Client: The target is a UPF0033 domain-containing protein from Streptomycetaceae.

Target sequence: MTAAGEADITVDGTGLLCVTLLLGLRAAIEDAAPGTHVHVMATDPAAPLDLPAWCHMTGHHYLGPVPNTAEPPVYALRLTTDARPTHPDAPWHTTEPSAGRREFT

Starting minibinder: SALRRFFLAFVDAQKATLDDHIEEKIREKGSRAAERRIRRIRREMLDLMERAMATVETLEEAEDYQDQMTSLLRQL

Here is the predicted structure of the unmutated complex.
């Protein structure tokens, strides 16, 4: 049992703007399986917009703020996209490199 | 570049979820004056997104965009 207050992966984005934080988040979960719980530490006030947006883009589930976190705020996600055929809206994943450069795949 | 490709997809996703956030803010404030202000800010966010998608190439430029977006988000 994994509650929203426990994570399989924690990403420290403290002090980072979300655009930079998300690059690190993507790298941190590159090999993680669907169902993995991820906590993101984020101090950027844009996090409540940007983390749901990123989840929309990638197909992951945005779970929202983790209770009892404030220094820094922590946000929970649950990975739901298999690494293979479910990348129709996730250009950061490696399965669709033909649409652009493959600089990080 | 990989950064630009990531950035374009990210801003597209922000646009796709923006109106849910805007509608929630309008509902929270509950006044016509607040609604007009929030809709003006929404237009400013969309204009910023369009400019950024056209011009951003570097991480520093993406961070400048994020700073401006954060400033607008604080005004909601």
């Amino acid at each position: 049992m994994t509650a929203a207050g426990e994570a399989d992966i924690t990403v420290d984005g403290t002090g980072l703007l979300c655009v930079t934080l998300l690059l690190g988040l993507r790298a941190a979960i590159e090999d993680a399986a669907p169902g993995t719980h991820v906590h993101v530490m984020a101090t950027d006030p844009a996090a409540p917009l940007d983390l749901p947006a990123w989840c929309h883009m990638t197909g992951h589930h945005y779970l929202g703020p983790v209770p009892n976190t404030a220094e820094p705020p922590v946000y929970a996600l649950r990975l739901t996209t298999d690494a293979r055929p479910t990348h129709p809206d996730a250009p950061w994943h490696t399965t669709e490199p033909s649409a652009g450069r493959r600089e990080f795949t | 570049s990989a950064l630009r490709r990531f950035f374009l997809a990210f801003v597209d996703a922000q646009k796709a979820t923006l109106d849910d956030h805007i509608e929630e803010k309008i509902r929270e404030k509950g006044s016509r004056a607040a609604e007009r202000r929030i809709r003006r800010i929404r237009r400013e966010m969309l204009d910023l997104m369009e400019r950024a998608m056209a011009t951003v190439e570097t991480l520093e430029e993406a961070e400048d965009y994020q700073d401006q977006m954060t400033s607008l988000l604080r005004q909601l």

Every structure and effect we discuss is computed rather than measured. What does the binder edit A2M do?

Consultant: A2, in helix 1, has no lasting contact with the target. Predicted binding is essentially unchanged. Methionine reaches target A90, but that seems to add little, so the starting design stays.

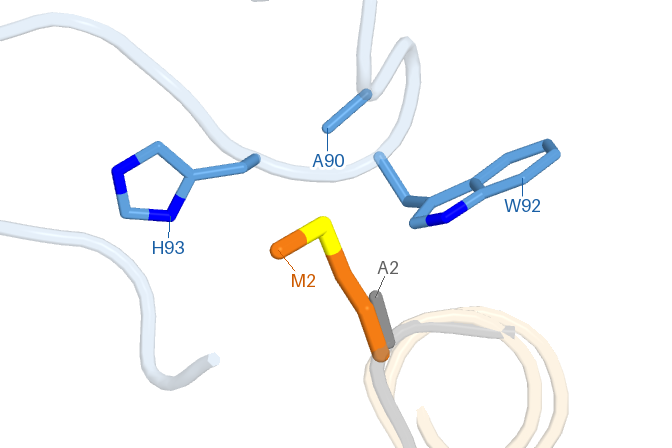
A2M near target A90, W92 and H93, with the old side chain gray, the new one orange and target residues blue. Throughout, dashed lines are the polar contacts of just the one model drawn; the text goes by what most predictions agree on, which may be fewer bonds.

Client: What about A13L?

Consultant: A13, also in helix 1, sits against target A53 and M57. Leucine is expected to reduce affinity and is dropped. The binder can no longer be placed reliably, which suggests that the space is too tight for a larger side chain.

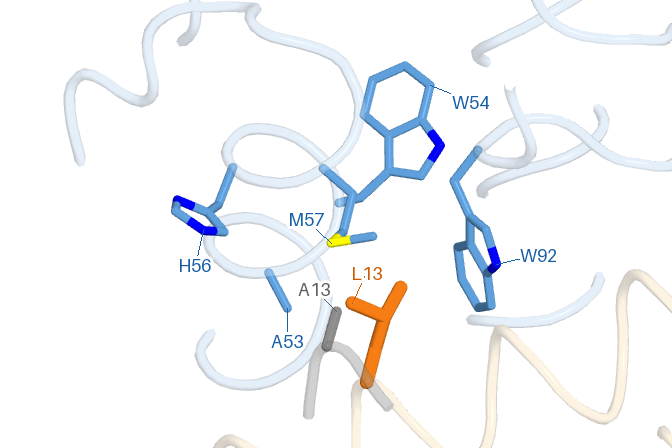
A13L among target A53, H56 and M57.

Client: And F10H/L73Y?

Consultant: F10 in helix 1 rests on target L22 and D50, while L73 in helix 3 meets target A46 and L49. This variant comes out behind in the prediction, with no dependable binding pose. Histidine may be too polar or tyrosine too bulky, but their effects cannot be separated.

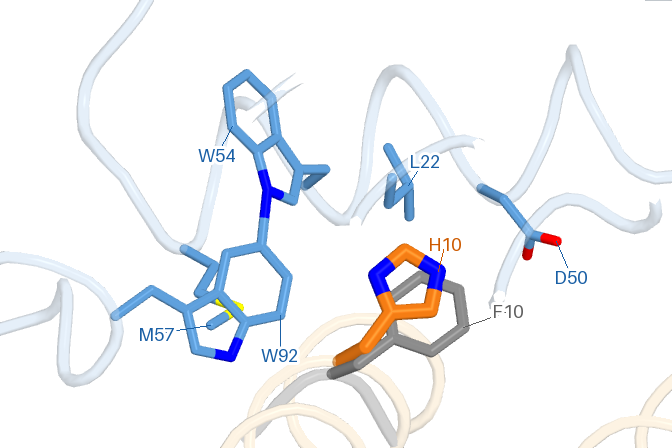
F10H overlaid on the earlier pose, near target L22, D50 and M57.

Client: How does R5P/A13R fare?

Consultant: R5 only grazes target P91, and A13 lies against target A53 and M57. Predicted affinity decreases, and the pose is again uncertain. Arginine could crowd the site as leucine seems to, though proline could also disturb helix 1. Neither edit is kept.

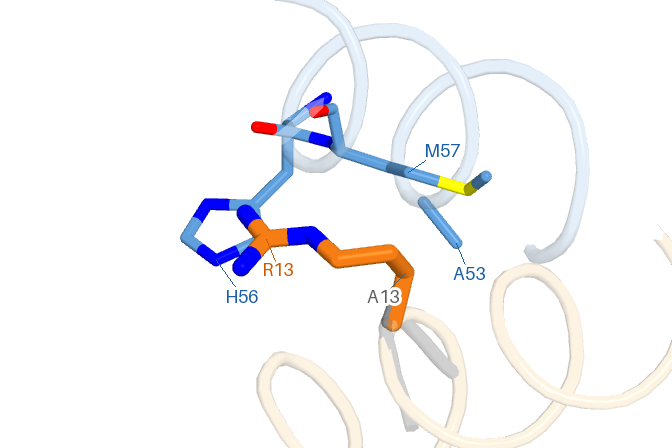
A13R overlaid on the earlier pose, beside target A53, H56 and M57.

Client: What happens with F7V?

Consultant: F7 in helix 1 makes only glancing contact with target V19. Predicted affinity stays about level, so the edit is not adopted. Valine has no stable partner, while binder R74 picks up target P45. The ring probably contributes little to the interface.

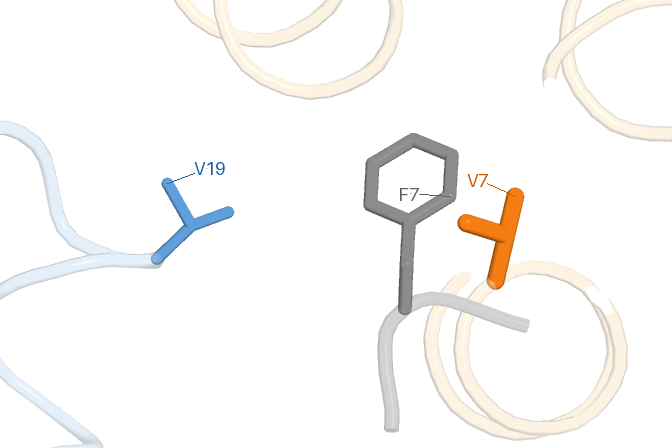
F7V beside target V19.

Client: What does H21F do?

Consultant: H21, farther along helix 1, has no consistent contact with the target. The edit is expected to enhance affinity, making this variant the best design so far. Phenylalanine settles against target P48 and L49, although binder L73 loses its contact with that leucine. A nonpolar ring likely suits this hydrophobic patch better than histidine does.

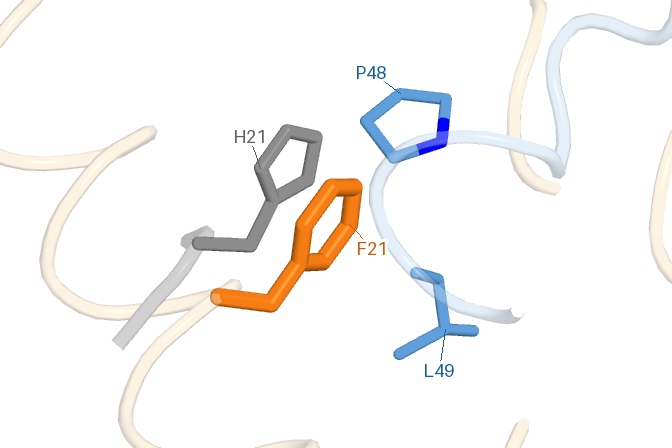
H21F beside target P48 and L49.

Client: And F21W, on that design?

Consultant: F21 covers target P48 and L49. With tryptophan, predicted binding is reduced, so F21 stays. The new ring holds neither contact, and a gain between binder F6 and target W54 does not compensate. Tryptophan may be too large to lie as phenylalanine does.

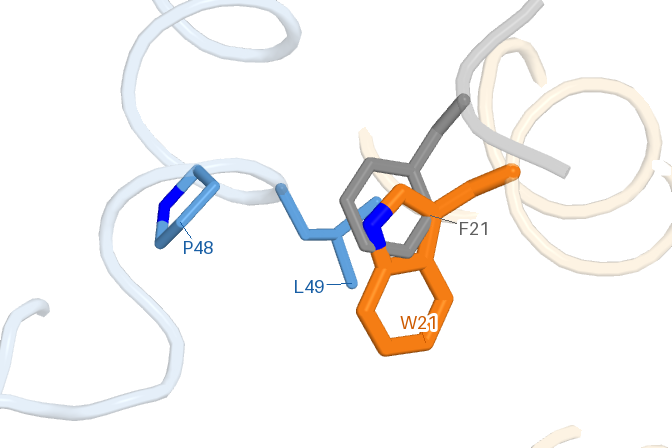
F21W beside target P48 and L49.

Client: How about T17E?

Consultant: T17 in helix 1 leans on target H56. The prediction is roughly a tie with the best design so far, and threonine stays. Glutamate touches target P52 and A53 instead, perhaps an even exchange of contacts.

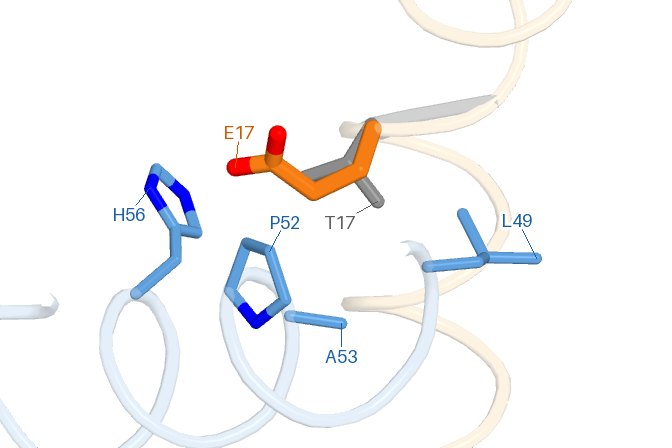
T17E near target P52, A53 and H56.

Client: What comes of F10I/L59I?

Consultant: F10 contacts target L22 and D50, and L59 in helix 3 just brushes target V19. Predicted affinity decreases, so both edits are set aside. I10 only skims target A53 and M57, and I59 has no regular partner. The binder shifts, bringing its Q14 to target L49 and its T17 to target P52. Both variants that replace F10 fall behind, suggesting that its ring helps seat the helix, though neither changes it alone.

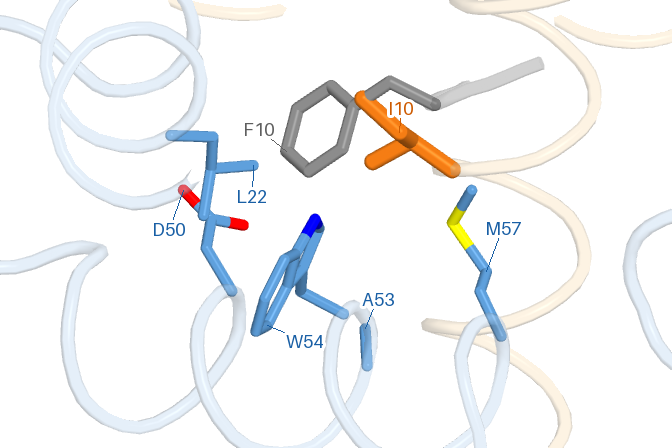
F10I among target L22, D50, A53 and M57.

Client: What about T17V?

Consultant: T17 still rests on target H56. Predicted affinity increases, and T17V joins H21F in the best design so far. Valine touches target P52, A53 and H56 together, while binder F6 gains target P91 and binder L73 gains target P45. Swapping a hydroxyl for a methyl preserves size and probably matches this largely nonpolar surface better than either threonine or glutamate.

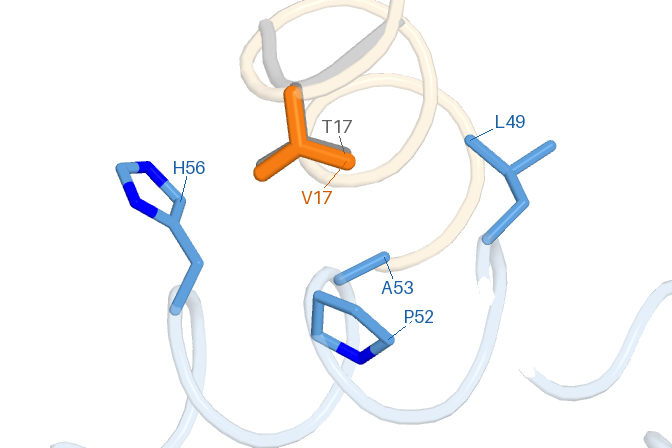
T17V near target P52, A53 and H56.

Client: And A9I/E63M?

Consultant: In the current design, A9 lightly touches target M57, and E63 in helix 3 grazes target V19. Predicted binding is about the same, and neither edit is carried forward. I9 presses more fully on target M57, M63 finds no lasting contact, and binder Q66 loses its hydrogen bond to the backbone of target V19. The gain and loss may cancel.

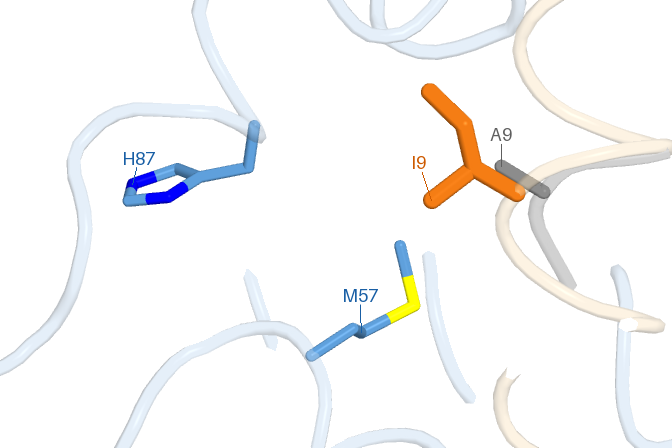
A9I near target M57 and H87.

Client: How does T70S/L73V compare?

Consultant: Both sit in helix 3. T70 hydrogen-bonds to target D44 and touches target P45, while L73 meets target P45 and A46. The pair comes out ahead in the prediction and enters the best design so far. S70 keeps the hydrogen bond, and V73 keeps target A46. Elsewhere, binder E63 gains a hydrogen bond to target T20, binder F6 trades target P91 for L23, and binder R74 leaves target P45. Smaller side chains may let the helices settle more favorably, but neither edit can be credited alone.

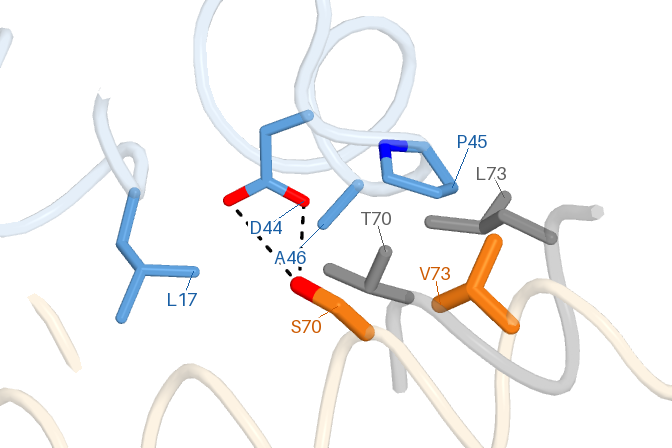
T70S/L73V beside target D44, P45 and A46.

Client: What does F6W do?

Consultant: F6 in helix 1 now lies against target L23 and M57. Predicted binding is improved, so this becomes the best design so far. Tryptophan retains both contacts and adds target L22 and W92, while binder V73 picks up target P45. The broader ring seems to fill this hydrophobic region more completely.

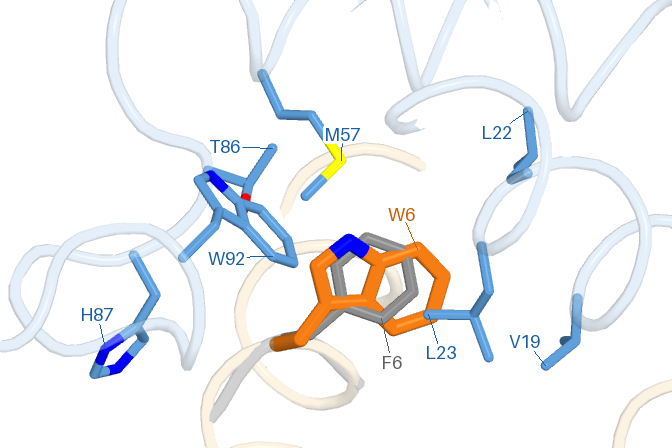
F6W among target L22, L23, M57 and W92.

Client: And E50D in the binder?

Consultant: Binder E50, in helix 2, makes no sustained contact with the target. The edit leaves predicted affinity much as it is and is not kept. Aspartate has no target partner either, and its charge is the same, which likely explains the tie.

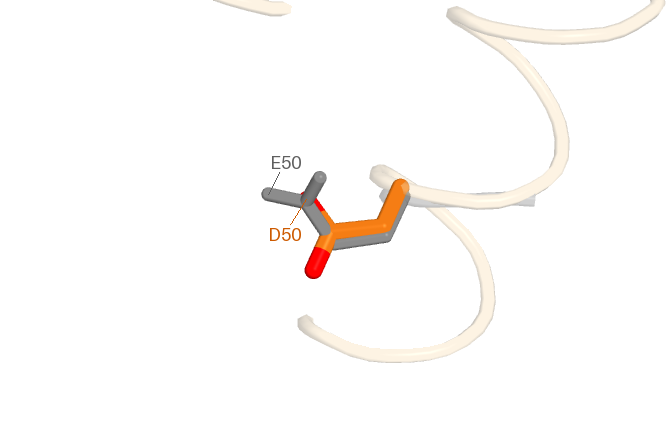
Binder edit E50D, with no target residue near enough to draw.

Client: What happens with E63F/Q66V?

Consultant: E63 hydrogen-bonds to target T20. Q66, also in helix 3, nestles against target L17, C18 and V19, and hydrogen-bonds to target D50 and the backbone of target V19. Predicted affinity decreases sharply, and the pair is rejected. Both new side chains touch only target V19, and binder W6 loses target L22 and L23, though binder V17 gains target P52. Neither replacement can form side-chain hydrogen bonds, a likely cause, but each edit's share is unknown.

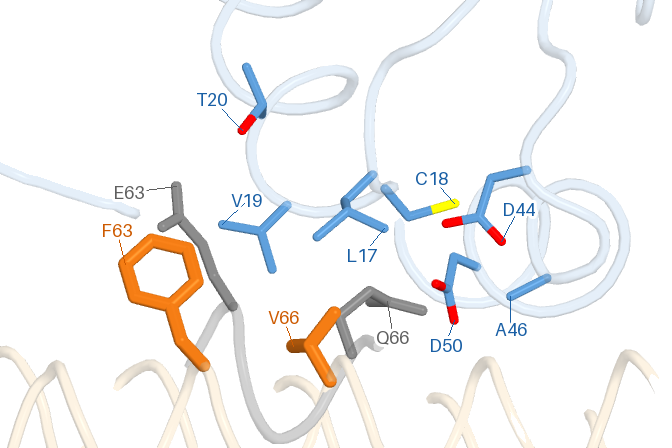
E63F/Q66V near target L17, C18, V19, T20 and D50.

Client: How about V17W?

Consultant: In the best design so far, V17 sits on target A53 and H56. This variant comes out far behind in the prediction, so valine stays. Tryptophan touches target P52, A53 and H56, and binder S70 gains target P45, but binder A16 loses target H56. Those contacts alone do not explain so large a drop. The bulky ring may keep helix 1 from seating well.

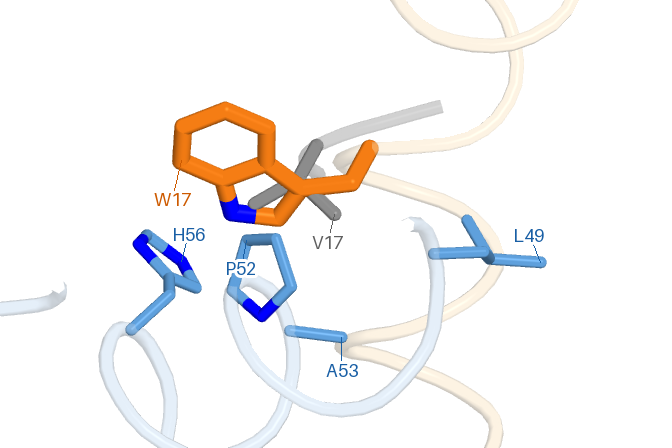
V17W near target P52, A53 and H56.

Client: Which design is best overall?

Consultant: The one carrying F6W/T17V/H21F/T70S/L73V. Its predicted binding is far better than that of the starting design, and its interface is modelled with confidence.

Final sequence: SALRRWFLAFVDAQKAVLDDFIEEKIREKGSRAAERRIRRIRREMLDLMERAMATVETLEEAEDYQDQMSSLVRQL

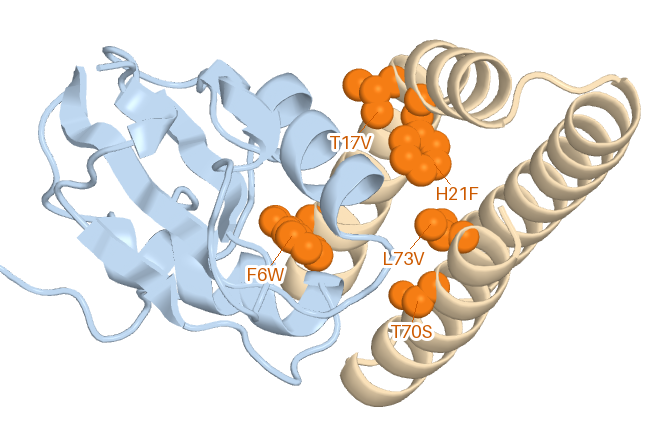
The final complex, with the target pale blue, the binder pale orange and side chains that differ from the start as orange spheres.

Client: So what does this target want from a binder?

Consultant: Along helix 1, the predictions favor nonpolar side chains sized to each site. That means tryptophan at position 6 for target L22, L23, M57 and W92, and phenylalanine at 21 for target P48 and L49. Phenylalanine at 10, against target L22, D50 and M57, is probably worth keeping too. Facing target A53, H56 and M57, compact residues do best: alanine at 13 and valine at 17.

The favored design also keeps a set of hydrogen bonds: binder Q14 and Q66 to target D50, binder Q66 to the backbone of target V19, binder E63 to target T20, and binder S70 to target D44. Beside the target's D44 to A46 loop, the smaller S70 and V73 of the binder are favored as a pair.

The predictions argue against extra bulk at binder positions 13, 17 and 21, and against making 63 and 66 hydrophobic together. The edits at 2, 7 and 50, on the fringe of the interface or away from it, make little difference to predicted binding.